# Mutating a nanobody against ribosomal protein uL22

Target, bacterial large ribosomal subunit protein uL22: MATAKLRYVRIAPRKLRVLADMVRGKPVARAIEELRFTQRSGARPLFKLLVSAVANAEQAAGDVDLDRLYVRRITVDQGPILKRWRPRAMGRATRINKKTSHVFVELAERT

Starting nanobody, numbered sequentially: QVQLVETGGGLVQPGGSLRLSCTASGFRFEFYAMNWVRQAPGKGLEWLSGISGFDNTTSYADSVKGRFTISRDNAKNTLYLQMNSLQPDDTAVYFCARGRFFPFTRDIDEIYYWGQGTQVTVSS

In silico complex, binder last:
């Protein structure tokens, strides 16, 4: 069993959950392939997350079978809201709230 | 079971060129860093070149930079080494080696899966 976390991703949780749902329960090899060909903004951070989780599994167990290793759990939690100000005409500013996310993934081998 | 089989070795004249191939099986080739390592007669192992999984980032030892080119064809599960301007001191057994998932390492002690090797002899 191997895990990885990604914190403070500057992508809203709702957007990342679409990608999390796409990969949940799938063999990690298939999940990585699907993320590589997905044009959504969160695909690259999730790809890197899965690569890190596989590396952790390989470090712990030596050799891993990527077709038997699967995404057992993936969760997306809301992180801090990043507050920004956009300059406007006549010295005014508008507050911009940018949501962030924390992503956790857990890999396991099918029996 | 991880298997790596090198081919393409042989006898070549100084200044010549040779292309080595390594066919991989038993693992998802495209996800792993791959390496070429050689052993000259009576010498230790010398890491020559590596190529990462996915993004094909390459690296070379100074002794072969500019003369050797590593590449891979993930559709054929095959790793290649193009060797140009060969000299007699390039004579060695050349090994294909599977590195870590994704990034390569120059540390031979972290490379656990090796082919049987193919002999390259550069001689007049």
């Amino acid at each position: 069993m191997a895990t990885a976390k990604l914190r403070y991703v500057r992508i809203a949780p709702r957007k990342l959950r679409v990608l999390a749902d796409m990969v949940r329960g799938k063999p990690v090899a298939r999940a990585i392939e699907e993320l590589r060909f997905t044009q959504r903004s969160g695909a690259r951070p999730l790809f890197k997350l899965l690569v890190s989780a596989v590396a952790n599994a390989e470090q712990a167990a030596g050799d891993v079978d990527l077709d038997r290793l699967y995404v057992r759990r993936i969760t997306v939690d809301q992180g801090p809201i990043l507050k920004r100000w956009r300059p406007r005409a006549m010295g005014r500013a508008t507050r911009i709230n940018k949501k962030t996310s924390h992503v956790f993934v857990e890999l396991a081998e099918r029996t | 079971q991880v298997q790596l089989v090198e081919t393409g070795g042989g006898l070549v004249q100084p200044g010549g060129s040779l292309r080595l191939s390594c066919t991989a099986s038993g693992f998802r080739f495209e996800f792993y860093a791959m390496n070429w390592v050689r052993q000259a007669p009576g010498k230790g192992l010398e890491w020559l070149s590596g190529i990462s999984g996915f993004d094909n980032t390459t690296s070379y030892a100074d002794s072969v930079k500019g003369r050797f080119t590593i590449s891979r064809d993930n559709a054929k599960n095959t790793l290649y080494l193009q060797m140009n301007s060969l000299q007699p001191d390039d004579t060695a057994v050349y090994f294909c080696a599977r590195g870590r998932f994704f990034p390569f390492t120059r540390d031979i002690d972290e490379i656990y899966y090796w082919g049987q090797g193919t002999q390259v002899t550069v001689s007049s």

All structures and binding outcomes here were predicted, and none were measured.

## F31M, Y32K, F54L and F101L

These four mutations were expected to reduce affinity. The original aromatic side chains had lain against a largely hydrophobic target surface that included A29, I32, F47, V51, V54 and L66. Without them the nanobody could not be placed reliably, perhaps because too much packing was lost at once. The starting design remained the parent sequence.

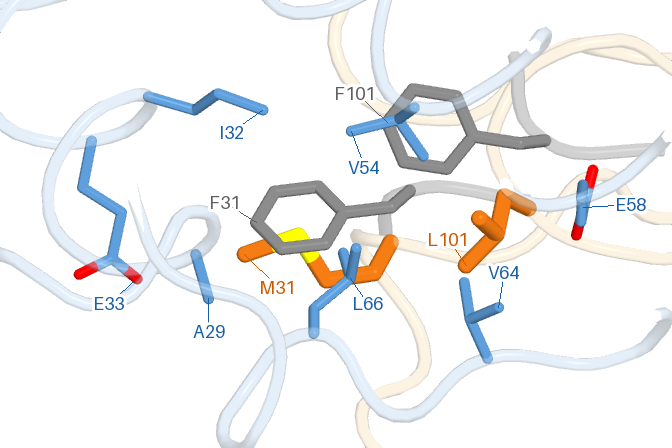
F101L and F31M near target I32, V54 and L66, with old side chains gray, new ones orange and target residues blue. Each close-up shows one of several predicted models, with close polar atoms joined by dashes; the text counts only contacts that most of the models share.

## F102A

F102A was expected to enhance affinity, and it entered the parent sequence. In CDR3, F102 had rested against target V51, which alanine only grazed. Meanwhile, binder E30 exchanged an unfavorable approach to target E33 for a salt bridge with target R36. Removing the ring may have let the nanobody settle more comfortably.

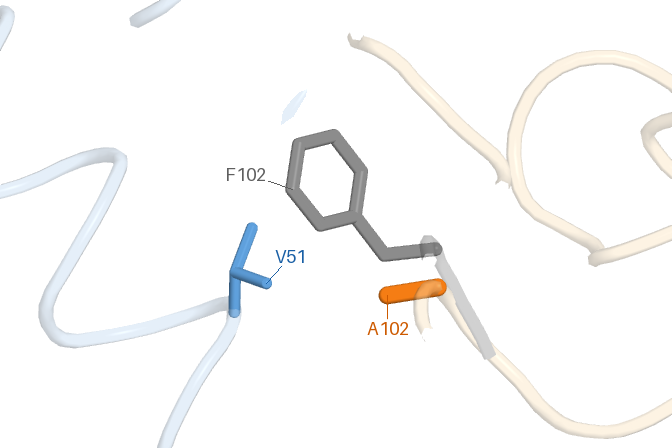
F102A beside target V51.

## R28Y and E30D

A large gain in affinity was predicted for this CDR1 pair, and both mutations were kept. R28 had touched target A29 and formed salt bridges with target E33 and D67. Tyrosine instead packed against target A29, L66 and D67 and hydrogen-bonded to D67, while the shorter D30 preserved the bridge to target R36. A ring with a polar tip plausibly suited this mixed surface, although neither mutation was tested alone.

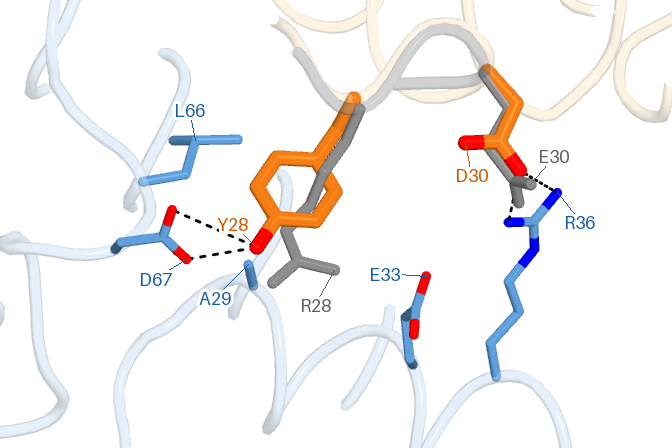
R28Y and E30D with target A29, E33, R36, L66 and D67.

## F31Y and R100K

Expected affinity was essentially unchanged by F31Y and R100K, so neither was adopted. Y31 retained packing against target A29, I32 and L66 and made a hydrogen bond to target E33. In CDR3, lysine lost arginine's hydrogen bond to target Q59. The gain and loss may have offset each other.

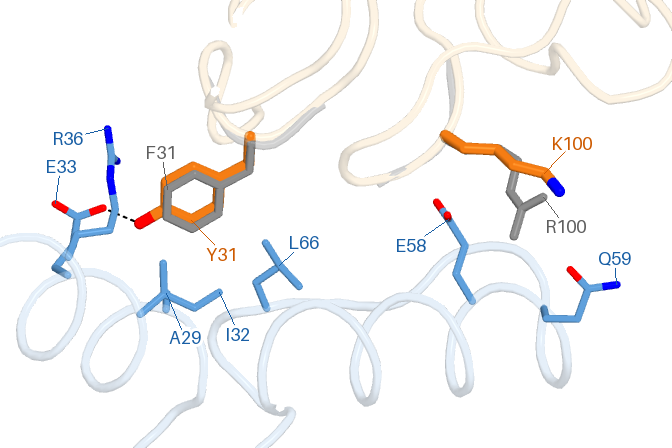
F31Y and R100K with target E33, E58, Q59 and L66.

## F101G

On its own, F101G was expected to reduce affinity sharply. This CDR3 ring had contacted target I32, V51, V54 and L66, with a backbone hydrogen bond to target E58. Glycine only brushed target V64 and L66, and the nanobody took a different pose. Losing the hydrophobic side chain, and perhaps loosening the loop, apparently removed an anchor.

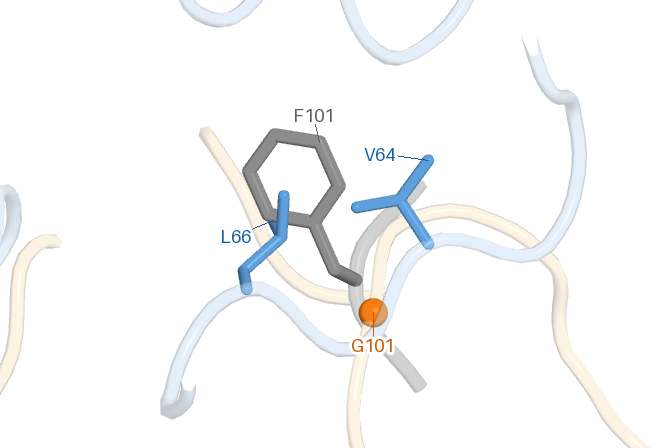
F101G near target V64 and L66, with the old binder overlaid on the new pose.

## Y28F, F31Y, Y32Q and R100M

This variant was predicted to bind far more weakly, and its model gave no dependable placement. It removed the groups through which binder Y28 and R100 had hydrogen-bonded to target D67 and Q59, along with the Y32 ring that met target L66. Any of those losses could have contributed.

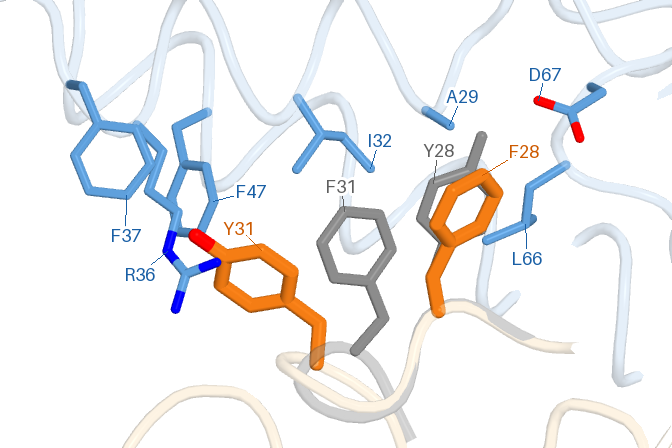
F31Y and Y28F overlaid on the earlier pose, near target A29, I32, L66 and D67.

## Y28D, F54W and F101M

Predicted affinity fell steeply with these three mutations, and no trustworthy pose emerged. In the parent's arrangement, D28 would have faced the like-charged target D67. Tryptophan in CDR2 might also have crowded the site F54 occupied against target I32, R36, F47 and V51, while M101 replaced a rigid ring with a flexible chain.

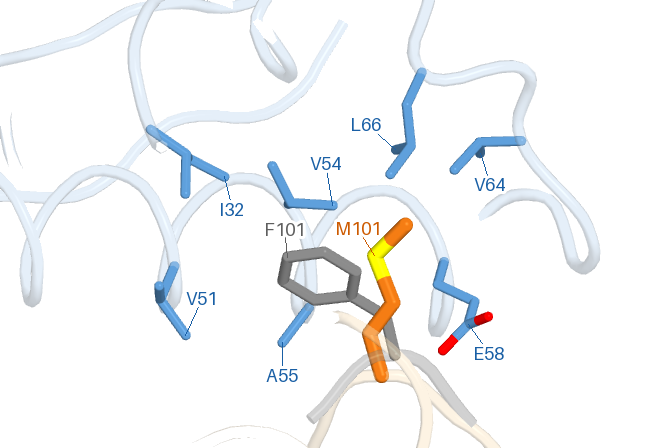
F101M overlaid on the earlier pose, near target I32, V51, V54 and L66.

## D30S, R100K, F101L and Y113V

Together, these mutations were expected to reduce affinity greatly. Binder D30, R100 and Y113 had made polar links to target R36, Q59 and D63, respectively, while F101 supplied hydrophobic packing. Altering all four left the binding geometry uncertain, so the damage could not be traced to one position.

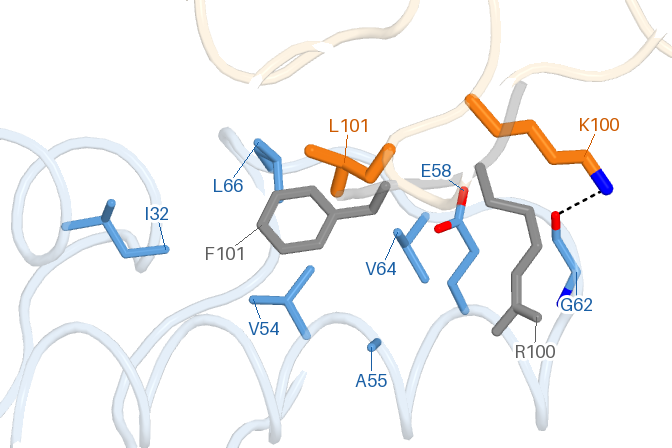
F101L and R100K with target V54, A55, E58 and L66.

## F104I, T105S and I111F

These CDR3 mutations were expected to enhance affinity, and all were carried forward. None of the three positions touched the target consistently before or after, so contacts did not explain the gain. An effect on loop shape was one possibility.

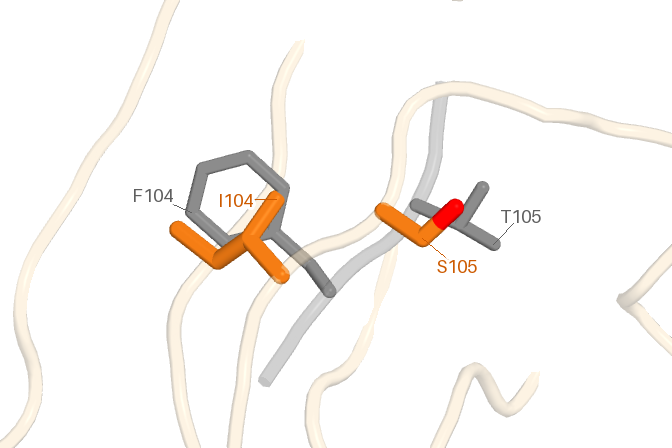
F104I and T105S, with no target residue close enough to draw.

## Y32F, G53A, F101V and I108L

A large loss of affinity was predicted for this combination. F32 only skimmed target L66, where tyrosine had packed. V101 met target V54 and E58 and kept the backbone hydrogen bond, but no longer reached target V51 or L66. Binder positions 53 and 108 made no lasting contact. Loosening two contacts with L66 at once may have been costly.

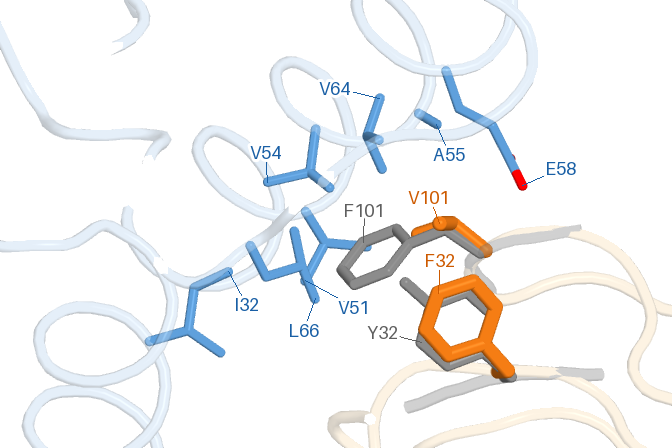
F101V and Y32F with target V51, V54, E58 and L66.

## Y28F, D30L, Y32W and F101Y

This set was expected to reduce affinity severely, and the nanobody had no well-defined position. F28 could not keep the side-chain hydrogen bond to target D67, nor L30 the salt bridge to target R36. The larger W32 and Y101 may also have fitted poorly around target L66.

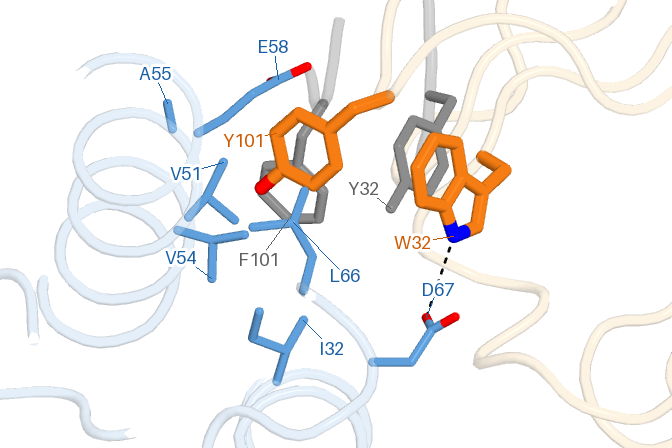
F101Y and Y32W with target V51, V54, L66 and D67.

## N56G, T57E, P103E and I108L

Predicted affinity rose with these CDR2 and CDR3 mutations, making this variant the parent sequence. Neither the old nor the new residues engaged the target steadily. Altered loop flexibility or the added negative charge might have helped, but the contacts offered no explanation.

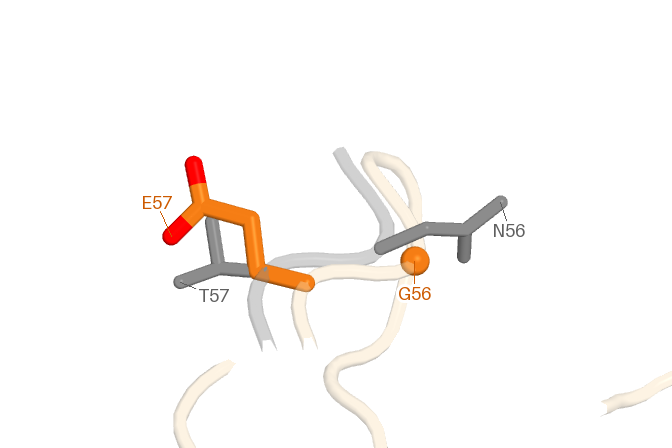
N56G and T57E, with no target residue within drawing range.

## D30Y, A102F and Y113V

Much weaker binding was expected from this variant. Y30 lay against target R36 but could not form aspartate's salt bridge, and V113 lost tyrosine's packing and hydrogen bond with target D63. Restoring F102 recovered packing on target V51, although alanine had already been preferred there. The new packing apparently could not replace the polar links.

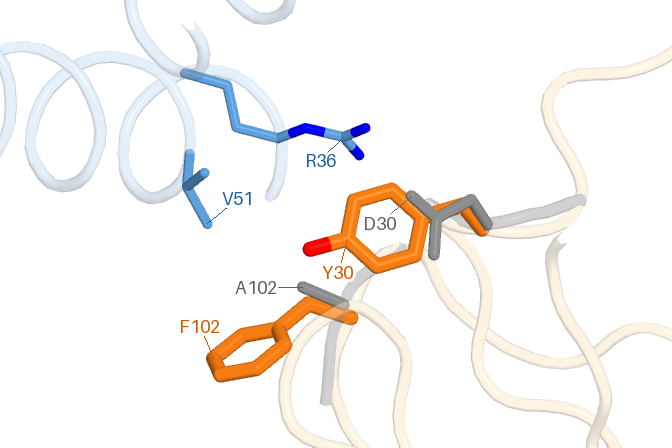
D30Y and A102F with target R36 and V51.

## Y28K and F101Y

The pair Y28K and F101Y was expected to reduce affinity greatly, and no reliable complex was obtained. Lysine could in principle pair with target D67, but lacked the ring that had covered target A29 and L66. Y101 may have pushed a hydroxyl into the nonpolar patch around target V51 and V54. The two effects could not be separated.

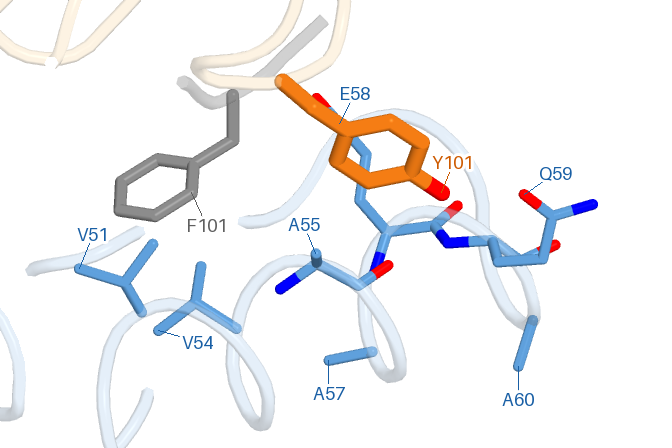
F101Y overlaid on the earlier pose, near target V51, V54, A55 and E58.

## Y28R, R98Y, R100K and Y113F

Expected affinity dropped far below that of the parent sequence. Target D63 lost both its salt bridge with binder R98 and its hydrogen bond with binder Y113, and R28 retained only the contact with target L66. The pose shifted, taking binder F31 and Y32 off L66 and onto target V54 and V51. K100 gained packing on target A55 and a salt bridge to target E58, which did not rescue the variant.

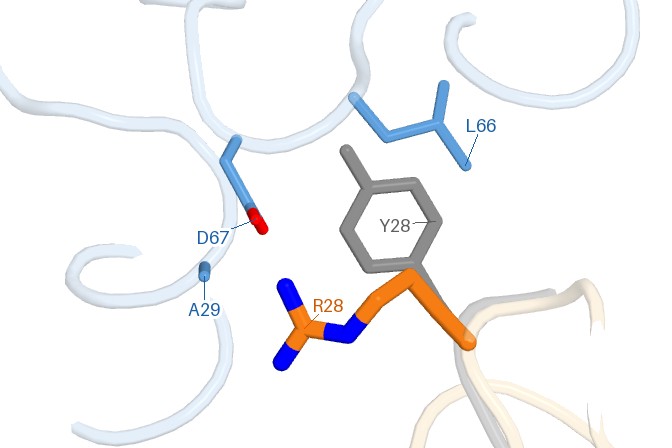
Y28R near target A29, L66 and D67, with the old binder overlaid on the new pose.

## G56D and F101V

G56D with F101V left predicted affinity about level, and the parent sequence was retained. Valine again gave up target V51 and L66 while holding V54 and E58. D56 made no steady contact, but neighboring binder D55 gained a salt bridge to target R44, possibly compensating. A smaller hydrophobic residue was thus tolerable at 101 here, suggesting that the earlier loss involving F101V depended on its accompanying mutations or background.

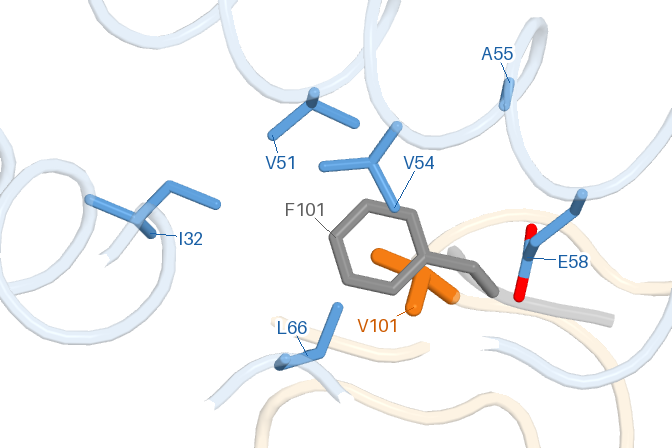
F101V with target V51, V54, E58 and L66.

## Y112K and Y113F

No appreciable change in affinity was expected from this CDR3 pair, which was not kept. K112 made only glancing contact with target G62 and D63, where tyrosine had packed. F113 lost the hydrogen bond to D63 but stayed against it, and the bridge from binder D55 to target R44 appeared again. The ring at 113 may therefore have mattered more than its hydroxyl.

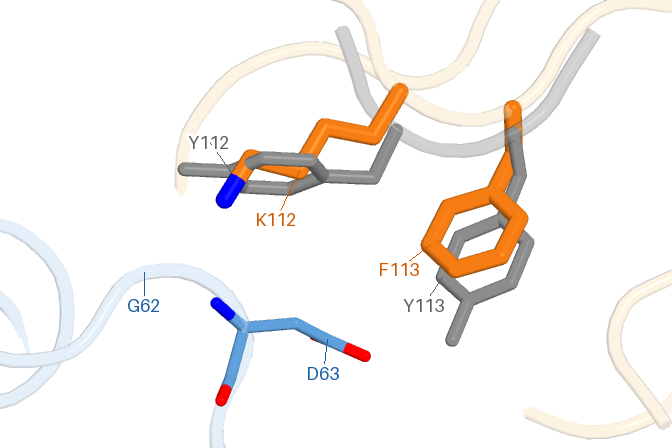
Y112K and Y113F with target G62 and D63.

## R100Y

The single mutation R100Y was expected to reduce affinity substantially. Tyrosine lost the hydrogen bond to target Q59 and scarcely reached target E58, while binder Y112 came away from target D63. Since lysine had lost the same bond in a neutral variant, a poor fit of the rigid ring or the loss of positive charge seemed the likelier cause.

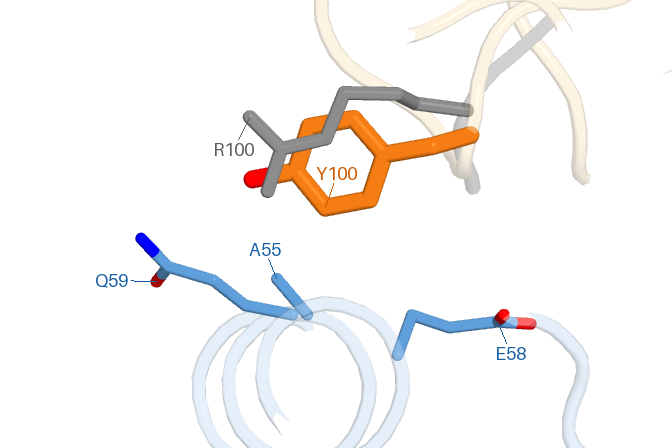
R100Y with target A55, E58 and Q59.

## Y32E and Y113L

Predicted affinity declined steeply with Y32E and Y113L, and the model settled on no credible pose. The tyrosines had packed against target L66 and D63, respectively. Glutamate probably suited the hydrophobic L66 and its acidic neighbors poorly, and leucine may not have reproduced the ring's contact with D63.

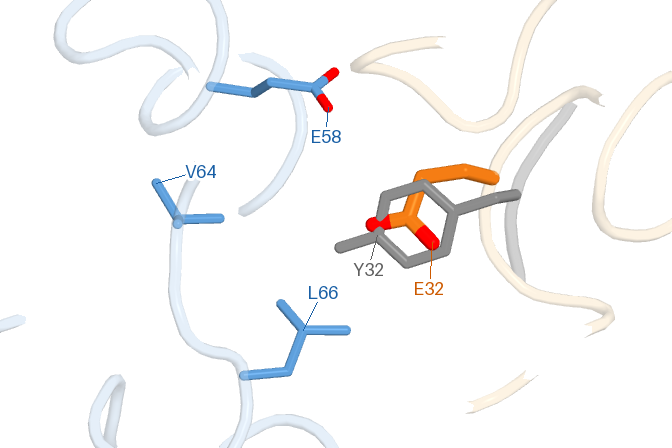
Y32E overlaid on the earlier pose, near target E58, V64 and L66.

## The resulting design

The best design carried R28Y, E30D, N56G, T57E, F102A, P103E, F104I, T105S, I108L and I111F, and was expected to bind far more tightly than the starting nanobody.

Final sequence: QVQLVETGGGLVQPGGSLRLSCTASGFYFDFYAMNWVRQAPGKGLEWLSGISGFDGETSYADSVKGRFTISRDNAKNTLYLQMNSLQPDDTAVYFCARGRFAEISRDLDEFYYWGQGTQVTVSS

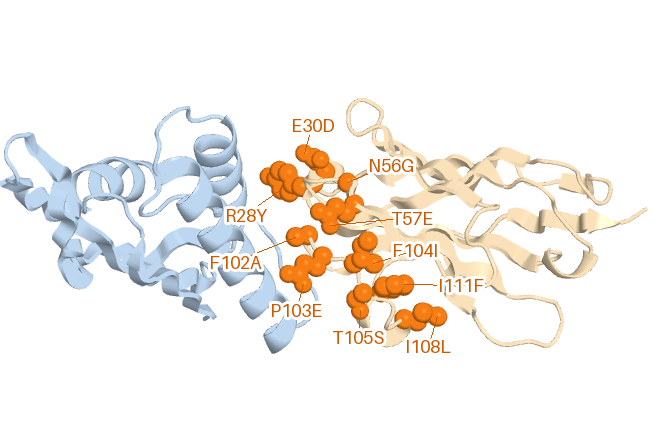
The final complex, with the target pale blue, the binder pale orange and side chains that differ from the start as orange spheres.

## What the predictions favored

The predictions favored an aromatic core over the target's hydrophobic surface. Binder Y28, F31 and Y32 gathered around target L66, F54 covered target I32, F47 and V51, and F101 spanned target V51, V54 and L66. Tyrosine at 31 and valine at 101 were each tolerated in one combination, while position 102 did better with alanine than phenylalanine.

Around that core, the favored binder had complementary polar groups: the Y28 hydroxyl for target D67, an acid at 30 for target R36, R98 and an aromatic residue at 113 for target D63, and a long, positive side chain at 100 near target E58 and Q59. Loop positions outside the interface also offered predicted gains.

The clearest substitutions to avoid were glycine at 101 and tyrosine at 100. Evidence from combined mutations also argued against charged residues at 28 or 32, removing the acid at 30, abandoning target D63, or stripping several aromatic contacts at once.